Substitutions in a minibinder against a bacterial DUF3606 domain-containing protein

Target sequence: MAKLSNAVGTMSDDPNINGPQDRKTINIHQEHEVRTWTRTLGTTPEKLREAVQAVGTSVERVREYLTSNR

Starting minibinder, 83 residues: SNSLTPEEREALRLRLEELREIVQEEGHYFPDDTIDDIIDITFDTILDTLKERFPNINEEAVKRAMREYKREWERYKARRANQ

The predicted pose of the binder on its target:
């Protein structure tokens, strides 16, 4: 169903792809990620997209935004 | 210290089952390290939600169940690493 493109450029220059940056990003253009992070963070798809627009794709920054703007 | 009411226990069971579904689905898309983060963040969300609904909930009992879930996940990862 949802085939994810694995060719995101942020991974091509890092020999250790398990870095904290890789675990901390949300791809809102993938519907399954929107669903995943919405459930994980206890929010709505609308608020998740709002947060990413406001602070970028970092899970940590998105979580902080959602906590501050509840 | 070990006790949850039946209502609290059922609420926790349902949230952990939902987490199992998330992990099963996302295991096809994310590396284990990202799944680790999803689990840890979801635990925080579950605890906050349960405390809001049940203000007197025994938090240690909730955390015990979460540690058991985490041990199951770690065993699952170890089995795959040995294949």

The site centred on the target helix bearing His32, Glu33, Arg35, Thr36, Trp37, Arg39 and Thr40, with Lys24, Val59, Arg63 and Arg70 nearby. On binder helix 1, Ile22 lay against target Arg39, Glu25 paired with Arg35 and Arg39, Glu26 hydrogen-bonded to Thr36, and Tyr29 touched His32. Phe30, in the following loop, met target Glu33. On helix 2, Ile38 and Ile41 covered target Trp37 and Thr40, Asp33 and Asp44 paired with target Arg23 and Arg63, and Thr45 bonded to the Thr40 backbone. All structures and binding effects here were computed, not measured.

Trial 1. Following D37N and T45S, the binder was predicted to bind far more weakly than the starting design, the first baseline. On binder helix 2, Asp37 had no stable partner, while Thr45 hydrogen-bonded to the backbone of target Thr40. The variant could not be placed reliably. Losing a negative charge near a basic surface, or threonine's methyl group, may have mattered, but the two effects could not be separated.

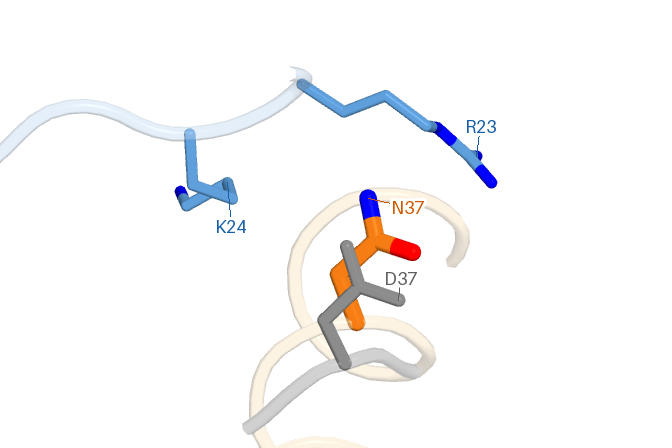
D37N near target Arg23 and Lys24, with the old side chain in gray, the new one in orange and target residues in blue. Only one of the repeated predictions is pictured each time, with dashes for its possible hydrogen bonds; the text goes by what most predictions agree on, which may be fewer bonds.

Trial 2. In this binder, E18K with D33E sharply reduced predicted binding. Binder Glu18 on helix 1 had only grazed target Arg39, and Asp33 on helix 2 had formed a salt bridge with target Arg23. No dependable complex emerged. Lysine might have been repelled by Arg39, and the longer glutamate might have misplaced the charge at 33.

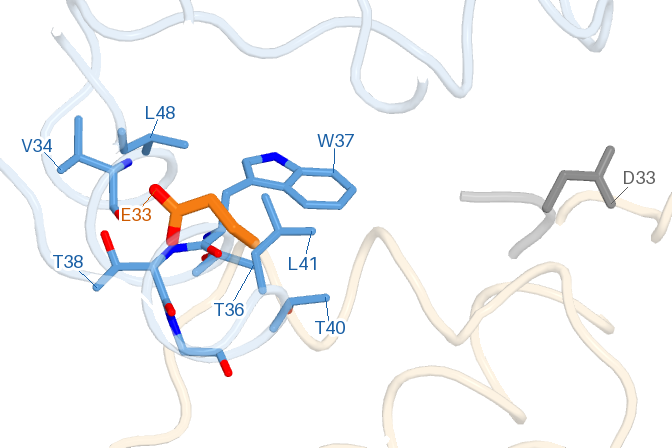
D33E, overlaid on the earlier pose, with target residues including Thr36, Trp37, Arg39 and Thr40.

Trial 3. In terms of modelled binding, E18Q with E26I was a long step backward from the baseline. Binder Glu26 had rested against target His32 and Thr36 and hydrogen-bonded to the latter, which an isoleucine side chain cannot do. Both substitutions also removed acids from the helix facing target Arg39. That was a plausible cost, though the variant's placement was too uncertain to confirm it.

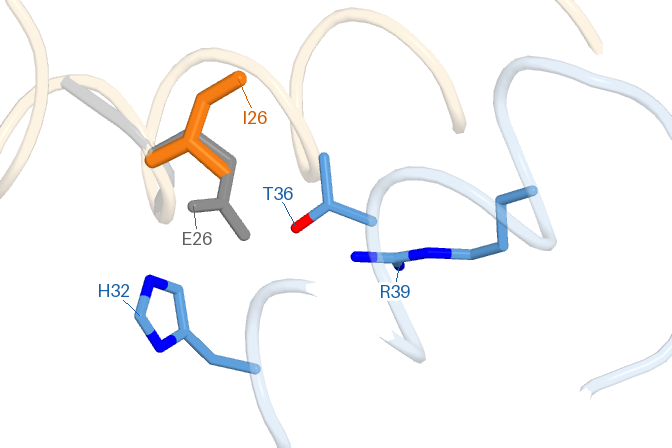
E26I, overlaid on the earlier pose, beside target His32, Thr36 and Arg39.

Trial 4. E26M with D44E was a predicted loss for binding. Binder Met26 still touched target Thr36 but gave up the hydrogen bond and the His32 contact. Glu44 on helix 2 kept the salt bridge to target Arg63 and also lay against it. The binder shifted, and its Glu18 and Glu21 paired with target Arg39, yet these extra salt bridges apparently did not compensate.

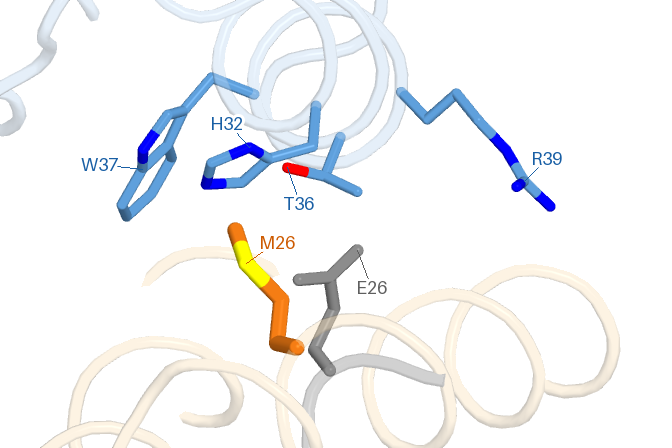
E26M with target His32, Thr36, Trp37 and Arg39.

Trial 5. As a result of D33E and I41L, computed affinity decreased steeply. On binder helix 2, Asp33 had paired with target Arg23 and Ile41 had sat against target Thr40. Leucine branches differently from isoleucine and may have fitted less well, but there was no trustworthy complex to inspect, and D33E could equally have been responsible.

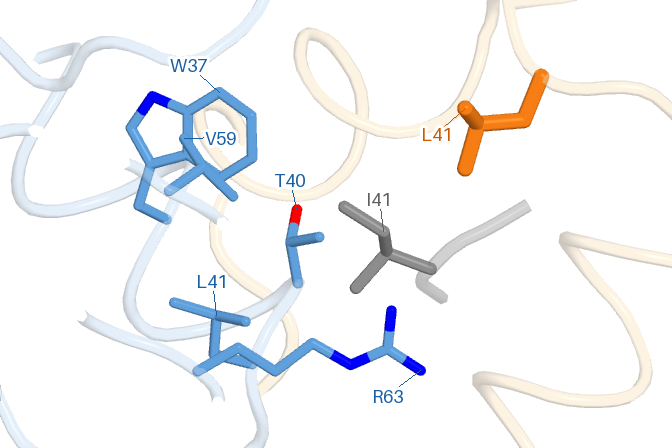
I41L, overlaid on the earlier pose, among target Trp37, Thr40, Leu41, Val59 and Arg63.

Trial 6. Once D33E and D37N were introduced, the modelled interaction weakened. The binder moved, its Glu33 found no lasting replacement for the salt bridge to target Arg23, and its Asn37 only brushed target Lys24. Helix 2 thus lost one charge pair and one acid near these basic residues, which probably contributed.

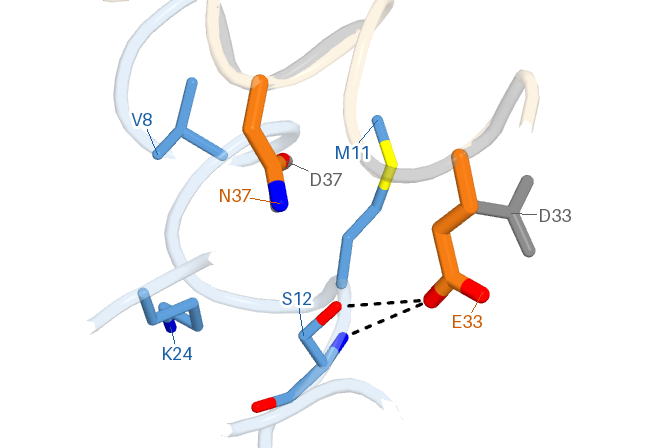
D33E and D37N, with the old binder overlaid on the new pose, and target Val8, Met11, Ser12 and Lys24.

Trial 7. Following E26L and D33N, the binder was expected to bind about as strongly as before. Binder Leu26 kept only nonpolar contact with target Thr36, and Asn33 lost the bridge to target Arg23. The contacts did not explain this tolerance, but it suggested that neither original polar interaction was indispensable. The starting design remained the baseline.

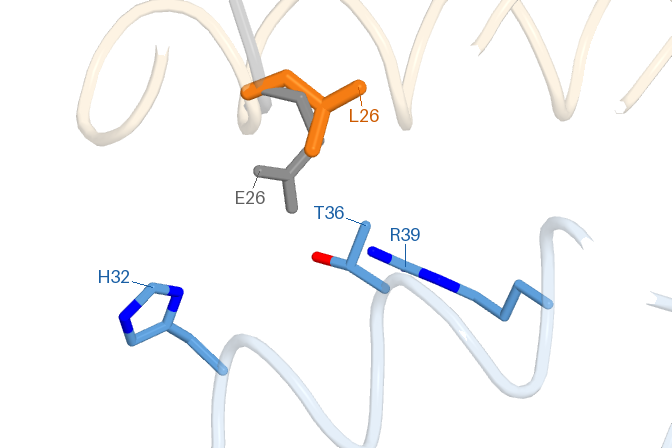
E26L beside target His32, Thr36 and Arg39.

Trial 8. In this binder, E26D with R53Q boosted predicted binding, and both entered the baseline. The shorter Asp26 kept the hydrogen bond to target Thr36 and formed salt bridges with Arg35 and Arg39, while binder Glu25 released Arg35. Binder Phe30 gained contact with target His32 and Thr36, and Asp33 paired with target Lys24. Position 53 on helix 2 had no persistent target contact before or after, so Asp26 seemed the likelier contributor, although it was not tested alone.

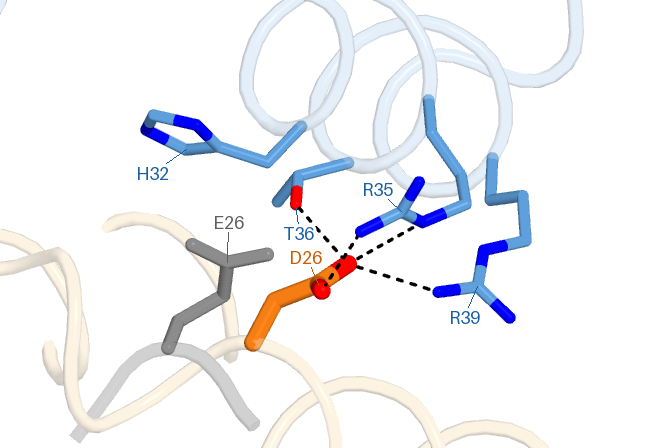
E26D with target His32, Arg35, Thr36 and Arg39.

Trial 9. For predicted binding, D26E with F30R was a step back from the new baseline. Binder Glu26 still bonded to target Thr36 but paired with neither arginine. In the binder loop, Arg30 traded phenylalanine's contacts with target His32, Glu33 and Thr36 for a salt bridge to Glu33. Binder Asp33 also let go of target Lys24. The new charge pair seemingly could not repay the combined losses.

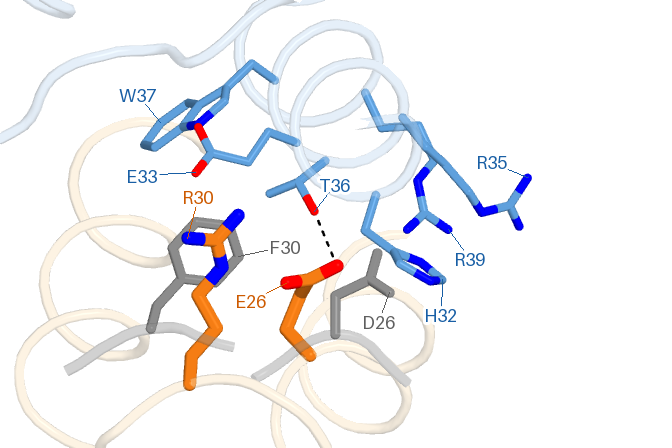
F30R and D26E with target His32, Glu33, Arg35, Thr36, Trp37 and Arg39.

Trial 10. I22W with F30N was a heavy loss for computed binding. Binder Ile22 had leaned on target Arg39, and Phe30 had covered target His32, Glu33 and Thr36. Tryptophan may have been too bulky for the first spot and asparagine too small and polar for the second, but the variant had no credible binding geometry against which to check either idea.

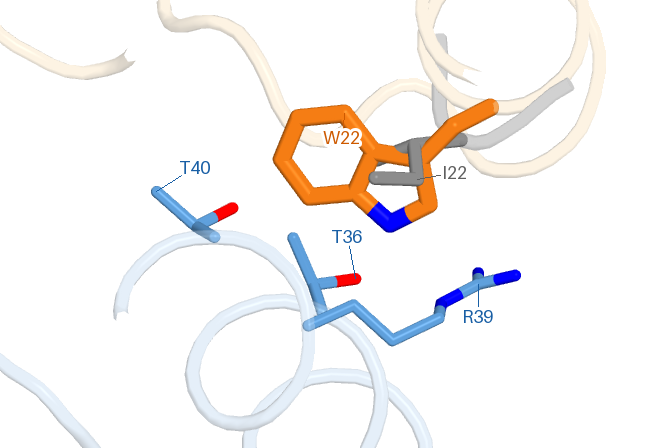
I22W, overlaid on the earlier pose, near target Thr36, Arg39 and Thr40.

Trial 11. As a result of D26M and E60R, predicted affinity fell greatly. Binder Met26 merely touched target Thr36, without aspartate's hydrogen bond or salt bridges. Binder Glu18 and Glu25 picked up target Arg39 and Arg35, but Asp33 and Thr34 lost hold of target Lys24. Binder position 60, on helix 3, made no regular target contact either way. That pointed toward losing Asp26 as the main cost, without excluding an effect of the charge reversal.

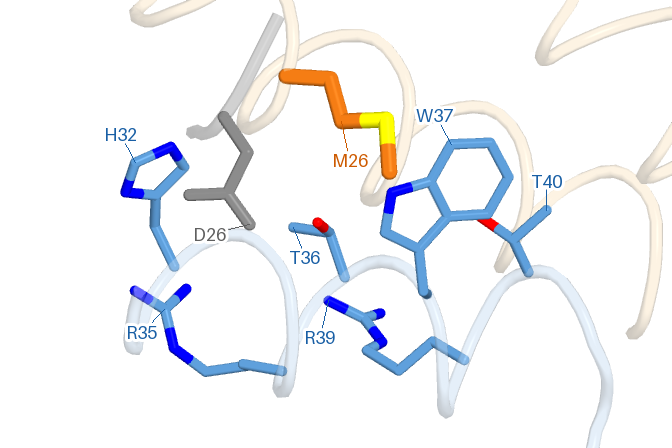
D26M with target His32, Arg35, Thr36, Trp37, Arg39 and Thr40.

Trial 12. Once D37F and I41Q were introduced on helix 2, the predicted interaction strengthened, and both were carried forward. Binder Asp37 had by now been paired with target Lys24. Phe37 gave up that charge pair but lay against target Lys24, Trp37 and Val59, whose nonpolar surfaces suit an aromatic ring. Where Ile41 had touched target Thr40 and Arg63, Gln41 met Val59 and hydrogen-bonded to Arg63, including through backbone. Binder Thr45 also bonded to Arg63, while Asp44 lost its bridge there. Either substitution, or both, could have supplied the gain.

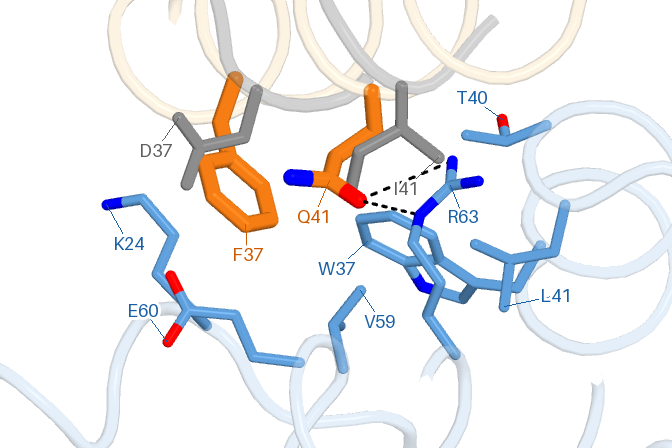
I41Q and D37F with target residues including Lys24, Trp37, Thr40, Val59 and Arg63.

Trial 13. Following F30Y and E52R, the binder was modelled to bind more strongly and became the baseline. In a shifted pose, Tyr30 left target His32, stayed against Glu33 and Thr36, and added a hydrogen bond to Thr36, presumably through its hydroxyl. On helix 2, Glu52 had scarcely reached target Arg70, whereas Arg52 lay against it despite their like charges. Binder Asp48 gained a salt bridge to Arg70, perhaps easing that repulsion. The benefit could have come from either end of the interface.

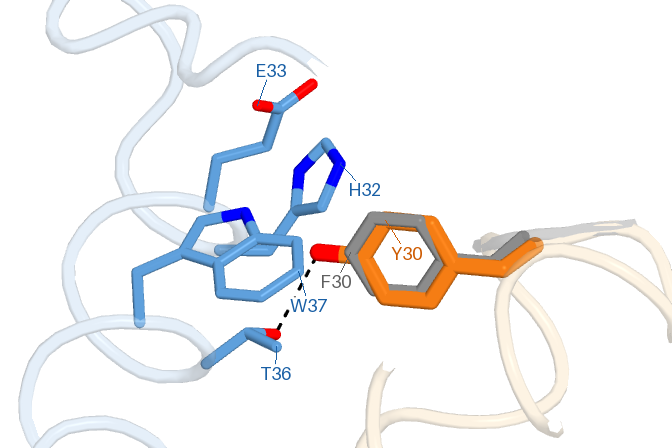
F30Y with target His32, Glu33, Thr36 and Trp37.

Trial 14. In this binder, Y30F with R52P reduced expected binding. Phe30 recovered target His32 but lost the hydrogen bond to Thr36. The binder shifted, Pro52 and Asp48 no longer held target Arg70, and Gln41 slipped off target Val59. Proline may also have distorted helix 2. Since both positions changed again, their contributions remained entangled.

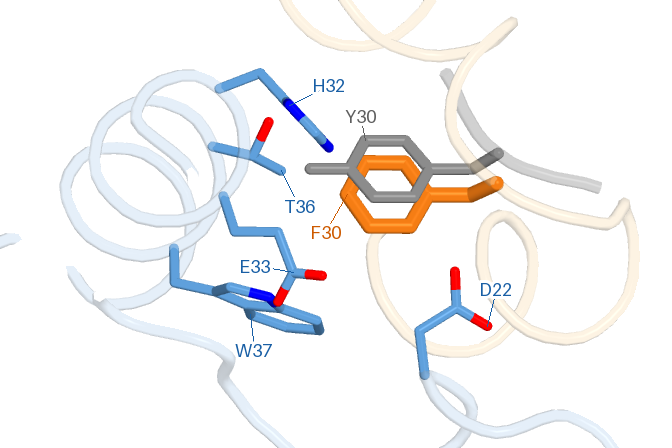
Y30F with target Asp22, His32, Glu33, Thr36 and Trp37.

Trial 15. In terms of computed binding, Y29N with T45W was a major setback from the baseline. Asn29 on helix 1 lost tyrosine's contact with target His32. Binder Thr45 had touched target Leu41 and hydrogen-bonded to Arg63 and the Thr40 backbone. Trp45 spread over Leu41, Arg63 and Arg70 but made neither bond. The pose moved, and binder Gln41 lost its backbone bond with Arg63. Broader contact apparently could not replace what the two original residues provided.

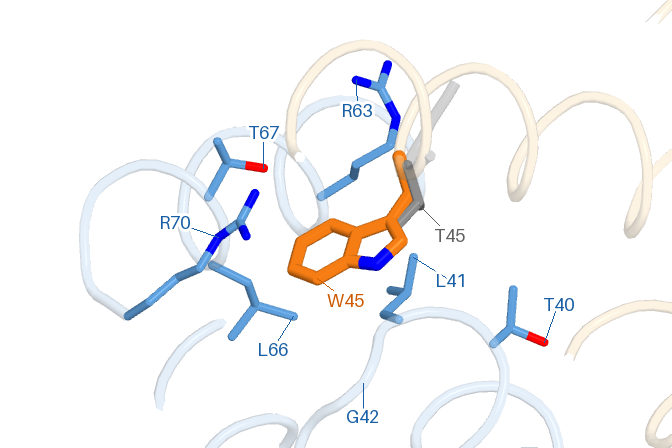
T45W, with the old binder overlaid on the new pose, and target residues including Thr40, Leu41, Arg63 and Arg70.

Trial 16. E21R with Q41F was a large predicted loss for binding. Binder position 21 on helix 1 only skimmed target Arg39 in either form, though arginine brought a like charge. Phe41 touched target Trp37, Thr40, Leu41, Val59, Glu60 and Arg63, keeping the backbone bond with Arg63 but losing the side-chain one. As the binder shifted, its Asp33 parted from target Lys24, Ile38 left Thr36, and Thr45 lost its bond to Thr40. The ring may have won its contacts at its neighbours' expense.

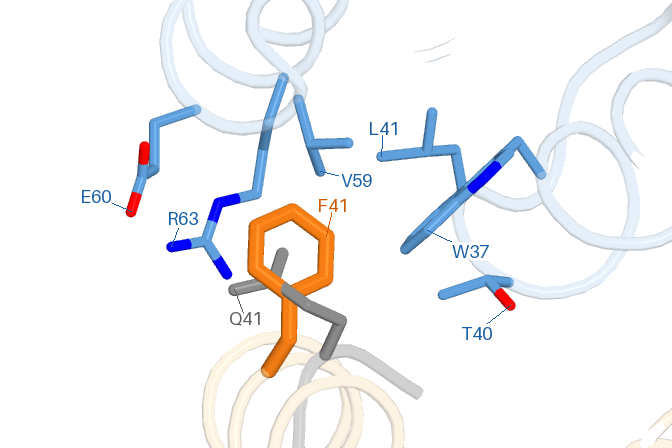
Q41F among target Trp37, Thr40, Leu41, Val59, Glu60 and Arg63.

The best design came from trial 13 and carried E26D, F30Y, D37F, I41Q, E52R and R53Q. It was predicted to bind far better than the start, with a confidently modelled interface.

Final sequence: SNSLTPEEREALRLRLEELREIVQEDGHYYPDDTIDFIIDQTFDTILDTLKRQFPNINEEAVKRAMREYKREWERYKARRANQ

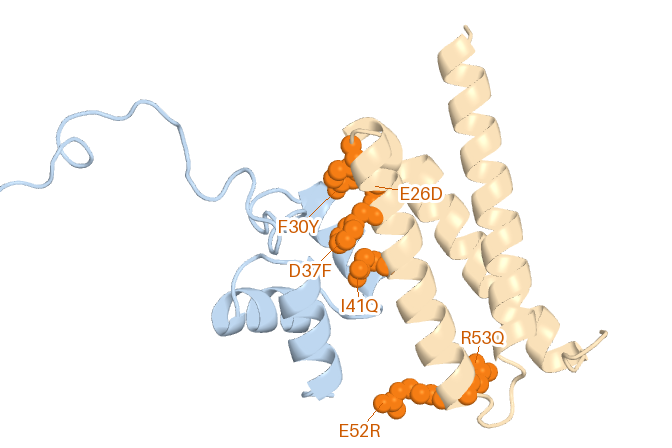
The whole final complex, with the target in pale blue, the binder in pale orange and side chains that differ from the start as orange spheres.

Along binder helix 1 and its loop, the predictions favored a short acid at 26 for target Thr36 and Arg39, supported by Ile22 and Glu25, and aromatics at 29 and 30, with Tyr30 also bonding to Thr36. On helix 2 they favored Asp33 beside target Lys24, nonpolar Phe37 and Ile38 over target Trp37, the hydrogen-bonding Gln41 and Thr45 at target Arg63, and Asp48 with Arg52 at target Arg70. Because substitutions came in pairs, these preferences were inferences. On the same evidence, the things to avoid were large aromatics at binder positions 22, 41 and 45, glutamate at 33, proline at 52, removal of the rings at 29 and 30, and new positive charges facing target Arg39.